# Minibinder variants against DsrE

The target was the archaeal sulfur reduction protein DsrE.

Target sequence: MTKGKSLNRKKKKILYVVTSGTESPERAYAPFITATTAVAMGIDATIYFLIKGATLVKKGEAEKIKLGSFPSLKKEIDQAIAAGVKLEVCEQSCKLLGLERGGFIDAAEIVGAATLNDRLLDADAVLTF

Starting binder: QTEEEKRKEVDEMAKEMLKKWLPKYYETMKEIQENGGEGSPEIKEKIQEFLRAAMEFSAKAEAILNN

Folding the sequences together gives this model.
Amino acid sequence: MTKGKSLNRKKKKILYVVTSGTESPERAYAPFITATTAVAMGIDATIYFLIKGATLVKKGEAEKIKLGSFPSLKKEIDQAIAAGVKLEVCEQSCKLLGLERGGFIDAAEIVGAATLNDRLLDADAVLTF
Amino acid sequence: QTEEEKRKEVDEMAKEMLKKWLPKYYETMKEIQENGGEGSPEIKEKIQEFLRAAMEFSAKAEAILNN
């Protein structure tokens, strides 16, 4: 019993499901900044990209998205990665977009449909964007 | 209401949320970085307000898009 701390306290987990992509630039910022703030609170954050959402992590796309005087979406994605937010792309969305692993930023992991079910069952909260 | 109208409504909600919260977000992240990574109670309260706003947005967006 060297610690005596609550070993049964678990980090909360939030899953961010992103279905909108570069066509909705205002919606594109929200999951990344929200997930970054969740990690700052000690919450595990994963962003799961579906269909159009996968375009946000396609190489070269986030650099093109800038809302007014705010930093680019690229900067927000980099901030989320640096904070420890996990980025996962639906494999079927890759096929739909005609992209291979090399078409996405290095931090994005291509995962199968079973991973979404695992994330949904494991999450304490699910937010959609 | 059409699917296109629903999506535009959600986009406008996102625009309003982002306009309000982005400046506060950047200020808060800067404070955390300058103070060694741990948030004061005031910083934690600011983050909680932002997370509540994001949760409200997500719930409203889902209701609009799935109605």

All structures and binding outcomes here were computed, not measured.

## Target Arg27 and the central face

The first candidate changed arginine 7 to glutamate, which seemed to enhance predicted affinity. Arg7, early in binder helix 1, had no lasting partner, whereas Glu7 formed a salt bridge with target Arg27. An acid probably suited that positive neighbor better than another base did. This candidate became the template, the best design so far and the basis for further mutations.

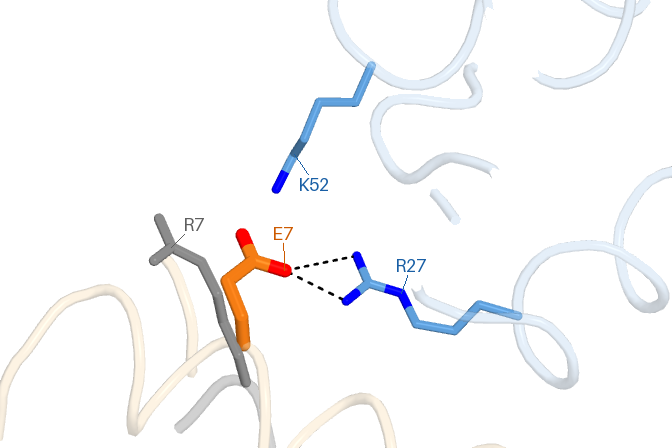
Arginine 7 to glutamate beside target Arg27 and Lys52, with the old side chain gray, the new one orange and target residues blue. These views use one predicted model apiece and draw its polar contacts as dashes; some don't hold up in repeat predictions, and the text doesn't count them.

Next came methionine 29 to arginine with isoleucine 47 to leucine. All told, this variant was predicted to bind more strongly, and it became the template. Binder Met29 had only grazed target Thr36, while Arg29 formed a salt bridge with target Glu76 and lay against Gln79. Leu47 kept the isoleucine's contacts with target Thr37 and Met41. The new charge pair was a plausible explanation, but neither mutation was tested alone.

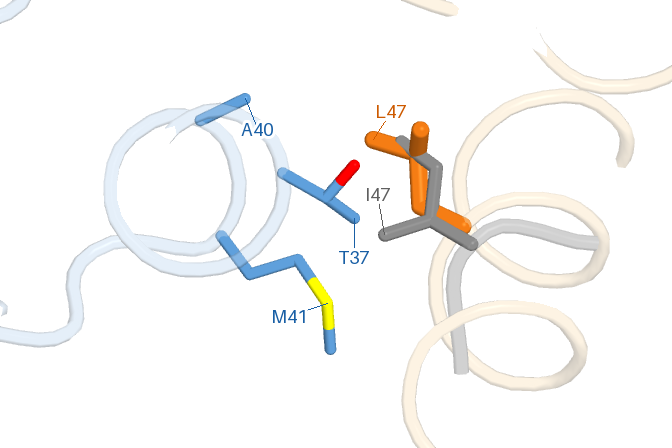
Isoleucine 47 to leucine, with target Thr37, Ala40 and Met41.

Changing phenylalanine 50 to leucine and serine 58 to alanine hurt predicted binding badly. Binder Phe50 had spanned target Ile33, Thr34 and Thr37, but leucine only just reached Thr37. Ala58 stayed against target Leu127 but lacked the hydroxyl for serine's hydrogen bond to the target's Thr128 backbone. Binder Arg29 also lost its salt bridge. Either mutation could have been responsible, and neither was kept.

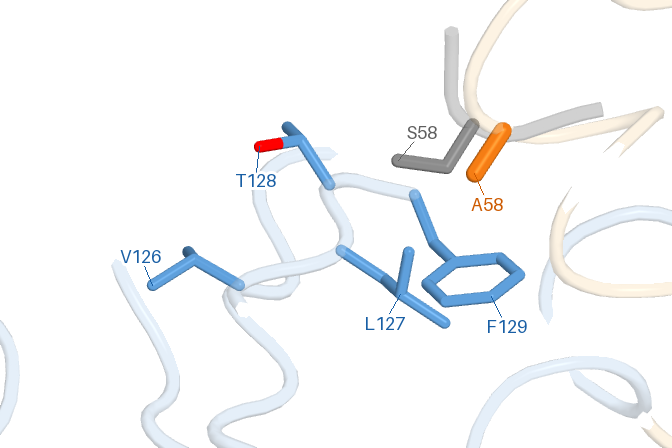
Serine 58 to alanine, with target Val126, Leu127, Thr128 and Phe129.

## The charged end of binder helix 1

Mutating lysine 15 to phenylalanine seemed to diminish affinity in the model, so the template stayed. Both side chains rested against target Glu26, but with phenylalanine present, binder Asp11 sat close to that same acid. The lysine's positive charge may have eased this meeting of carboxylates, which an aromatic ring could not do.

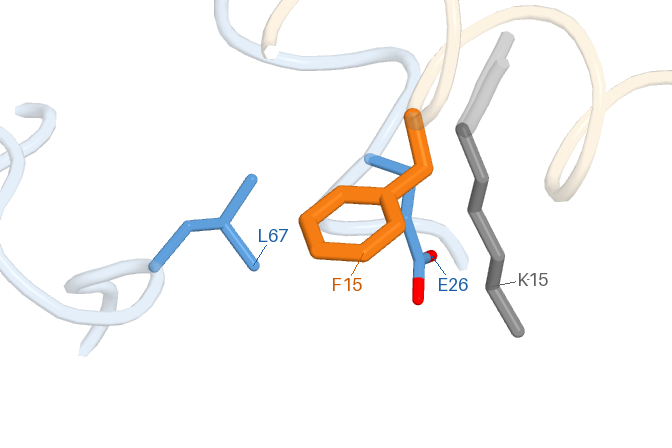
Lysine 15 to phenylalanine, with target Glu26 and Leu67.

The glutamate 7 to lysine variant was predicted to bind far more weakly than the template. Lys7 contacted target Glu23 and hydrogen-bonded to Ser24, but the salt bridge to target Arg27 was gone, and distant binder Glu62 lost hold of target Thr128. Glutamate had now outranked both arginine and lysine, suggesting that complementing Arg27 mattered more here than finding other polar partners.

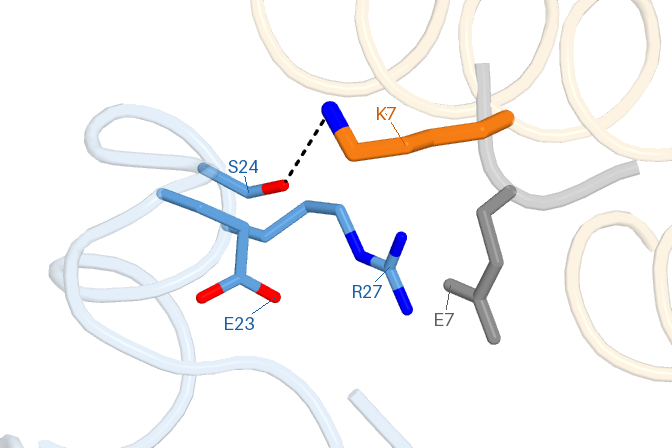
Glutamate 7 to lysine, with target Glu23, Ser24 and Arg27.

## Binder helix 2 and the target's Phe70 loop

The combined change of glutamine 48 to arginine, methionine 55 to isoleucine and serine 58 to aspartate greatly hurt computed binding. Each position kept its target partners: Met41 for Arg48, Leu127 for Ile55, and Leu127 and the Thr128 backbone for Asp58. Elsewhere, binder Phe50 left target Ile33 and Thr34, and binder Glu62 lost its hydrogen bond. Helix 2 may have sat less snugly, though no single mutation could be blamed.

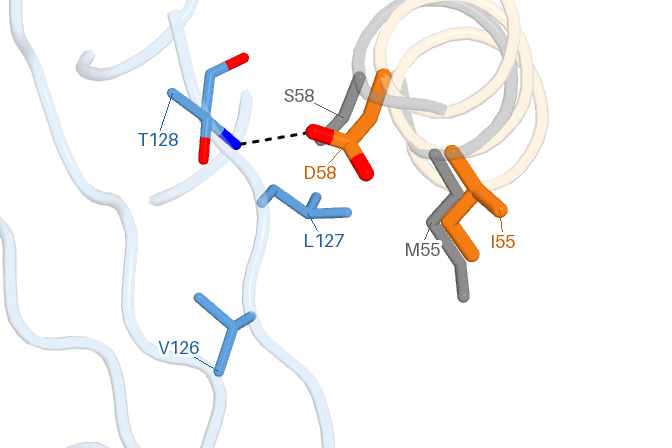
Serine 58 to aspartate and methionine 55 to isoleucine, with target Val126, Leu127 and Thr128.

Tyrosine 26 to valine appeared to cut predicted affinity sharply. Binder Tyr26 had lain against target Phe70, Pro71 and Glu76, and hydrogen-bonded to the glutamate. Valine retained only Pro71, and binder Phe50 again withdrew from target Ile33 and Thr34. The site probably favored tyrosine because its ring could cover the nonpolar loop while its hydroxyl reached the acid beyond.

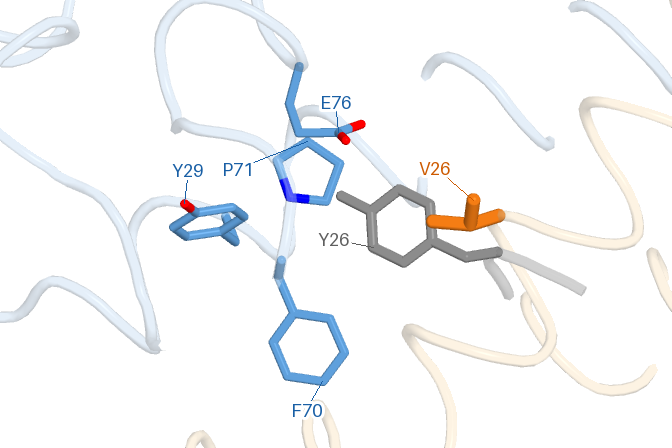
Tyrosine 26 to valine, with target Tyr29, Phe70, Pro71 and Glu76.

Another candidate combined leucine 47 to threonine, methionine 55 to leucine and alanine 61 to histidine. Overall, it was modelled as binding much more weakly. Thr47 still met target Thr37 and Met41, and Leu55 still met target Leu127. Unlike the alanine, His61 engaged target Thr128 and Phe129 and hydrogen-bonded to the Thr128 backbone, while binder Glu62 lost its own hold there. A smaller, more polar residue at 47 may have been costly, but the contacts did not settle the cause.

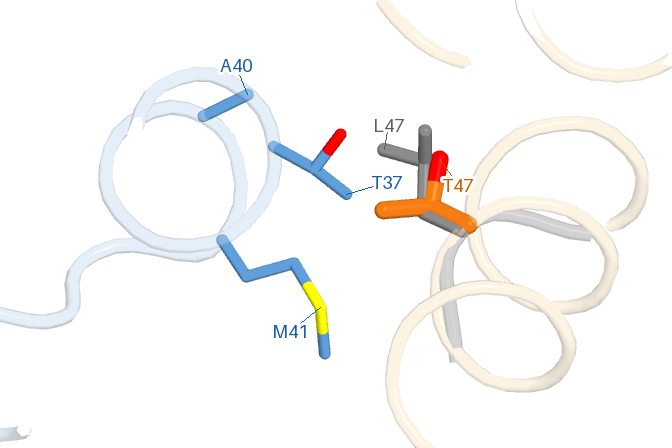
Leucine 47 to threonine, with target Thr37, Ala40 and Met41.

Changing valine 10 to glycine, leucine 47 to lysine and phenylalanine 57 to glutamine severely hurt predicted binding. In the template, Val10 had leaned on target Arg27, Leu47 on target Thr37 and Met41, and Phe57 on target Phe129. The variant could not be placed reliably, so its contacts were unknown. Stripping hydrophobic side chains from both helices probably removed too much support, and glycine also tends to destabilize a helix.

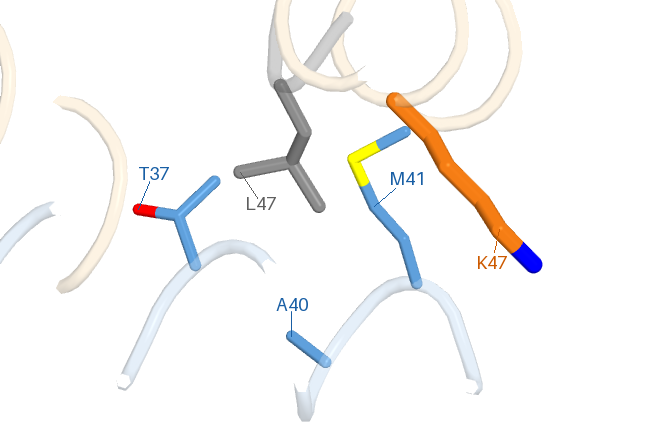
Leucine 47 to lysine, laid onto the template's pose, with target Thr37, Ala40 and Met41.

Leucine 22 to lysine with glutamine 48 to glutamate seemed to lower computed affinity. Lys22 kept the leucine's contact with target Phe70 and added a hydrogen bond to Ser69, but neighboring binder Pro23 came off Phe70. Position 48 stayed against target Met41. Each mutation put a charge beside a nonpolar group, and the extra hydrogen bond may not have repaid the cost of shedding water.

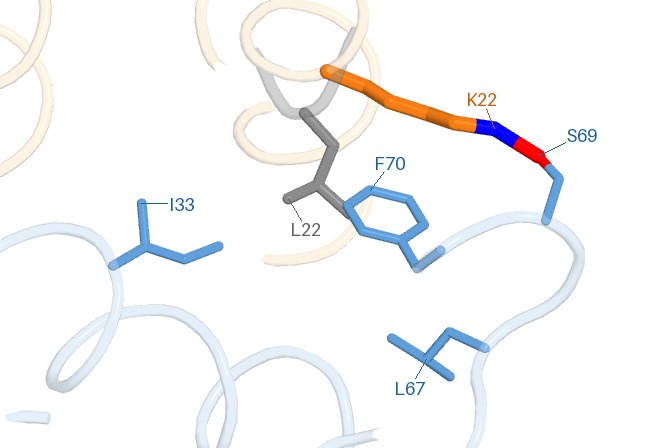
Leucine 22 to lysine, with target Ile33, Leu67, Ser69 and Phe70.

## The target's Ile33 helix and terminal strand

The tyrosine 25 to threonine variant was expected to bind far more weakly than the template. Both residues touched target Ile33, and binder Leu22 even gained a contact there, so the contacts alone did not explain the drop. The small, β-branched threonine may have buried less surface or fitted the helix less well.

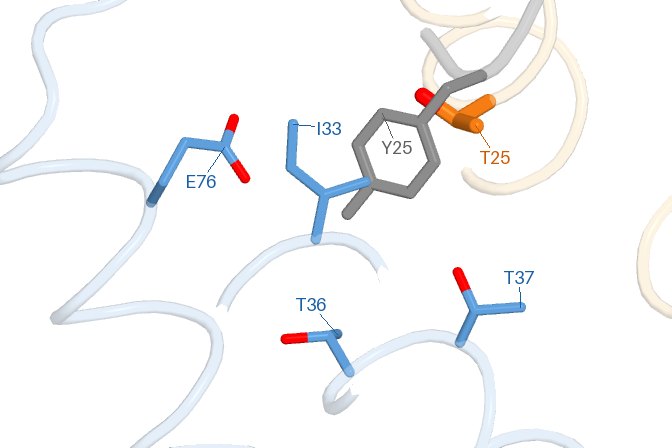
Tyrosine 25 to threonine, with target Ile33, Thr36, Thr37 and Glu76.

The phenylalanine 50 to valine change hurt modelled binding. Val50 held on to target Thr37 but no longer reached Ile33 or Thr34. Leucine had also fallen short of them, which suggested that being hydrophobic was not enough here and that the ring's breadth was needed to span this stretch of target helix.

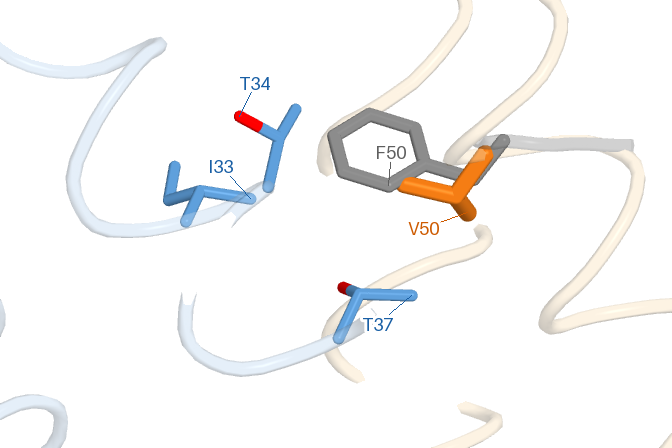
Phenylalanine 50 to valine, with target Ile33, Thr34 and Thr37.

Arginine 29 to leucine with serine 58 to alanine seemed to diminish predicted affinity greatly. Leu29 gave up the salt bridge to target Glu76 and merely brushed Thr36 and Gln79. Ala58 touched target Phe129 instead of Leu127 and made no hydrogen bond to the Thr128 backbone. Every candidate that replaced binder Ser58 had fared far worse, hinting that serine mattered, although other mutations always came with it.

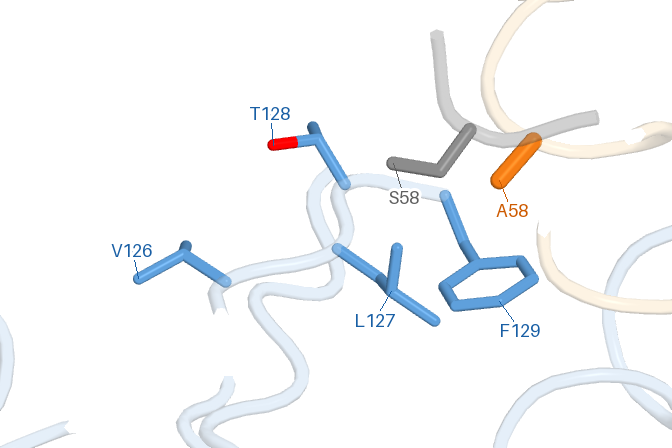
Serine 58 to alanine beside target Val126, Leu127, Thr128 and Phe129.

On balance, the variant pairing leucine 22 to methionine with phenylalanine 57 to isoleucine was predicted to bind more weakly. Met22 reached target Tyr29 and Leu67 as well as Phe70, but Ile57 scarcely met target Phe129, where the binder's ring had rested. Losing that aromatic pairing may have outweighed the methionine's wider reach, though contacts also shifted elsewhere. The template remained the second candidate.

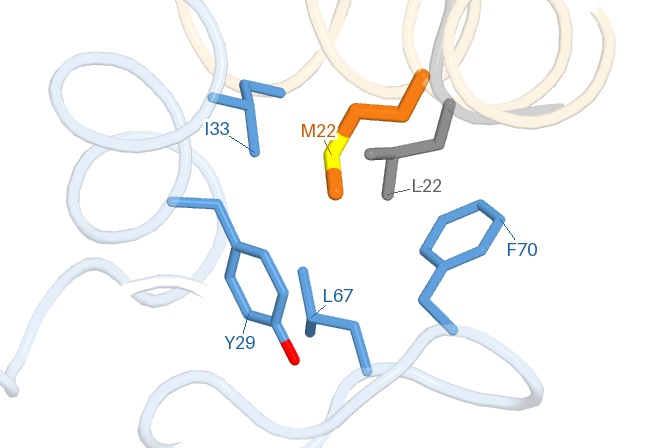
Leucine 22 to methionine, with target Tyr29, Ile33, Leu67 and Phe70.

## Around target Ala30, Met41 and Thr128

The methionine 17 to phenylalanine change helped predicted binding and was carried into the template. Met17 had made no consistent contact, and Phe17 only skimmed target Ala30. However, binder Leu22 gained a contact with target Ile33, and binder Tyr25 hydrogen-bonded to target Glu76. The benefit may therefore have been indirect, with the ring adjusting how helix 1 sat.

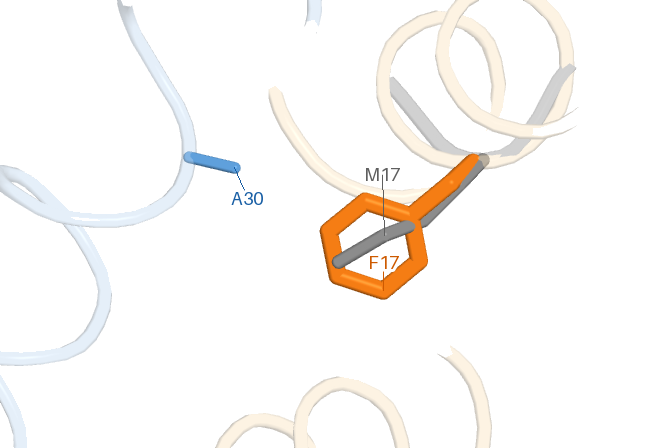
Methionine 17 to phenylalanine, with target Ala30.

Together, glycine 39 to leucine, methionine 55 to serine and glutamate 62 to glutamine seemed to enhance computed affinity, and all were kept. Leu39, in a binder loop, came lightly against target Ala40 and Met41, where glycine had no steady partner. Ser55 had only a faint contact with target Leu127, and Gln62 lost the glutamate's hydrogen bond to target Thr128. Binder Lys44 took over from Leu51 against target Met41. These contacts did not readily explain the gain, and no mutation could be credited alone.

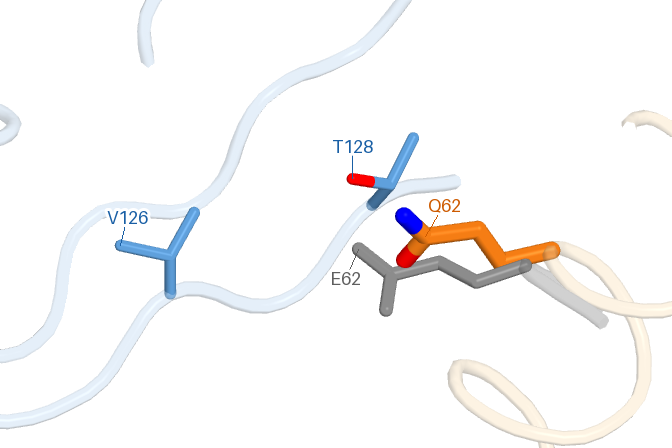
Glutamate 62 to glutamine, with target Val126 and Thr128.

## The whole interface

That last candidate was the best overall, with a confidently modelled interface and predicted binding far better than the start. It carried Glu7, Phe17, Arg29, Leu39, Leu47, Ser55 and Gln62.

Final binder: QTEEEKEKEVDEMAKEFLKKWLPKYYETRKEIQENGGELSPEIKEKLQEFLRAASEFSAKAQAILNN

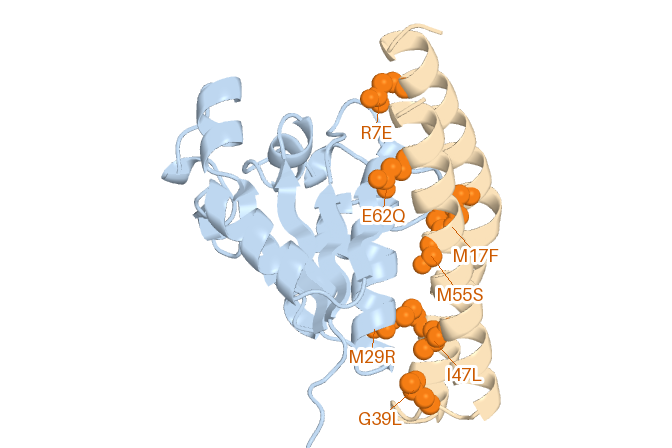
The final complex, with the target pale blue, the binder pale orange and side chains that differ from the start as orange spheres.

The predictions favored a binder with large aromatics at the center: Tyr25 on target Ile33, Tyr26 across target Phe70, Pro71 and Glu76, and Phe50 over target Ile33, Thr34 and Thr37. They also favored matched charges, with an acid at binder position 7 joining Asp11 at target Arg27, and Lys15 beside target Glu26. Single mutations supported the choices at 7, 15, 25, 26 and 50, as well as phenylalanine at 17.

More tentatively, combined mutations pointed to nonpolar residues at binder positions 22 and 47, an aromatic at 57 against target Phe129, and serine at 58 for the target's Thr128 backbone. Binder Arg29 belonged to the favored designs, although its salt bridge was not among the final contacts. Positions 55 and 62 appeared able to give up close contact.

The predictions argued against shrinking the aromatics, placing a positive charge at binder position 7 and, less certainly, adding charges against target Phe70 or Met41.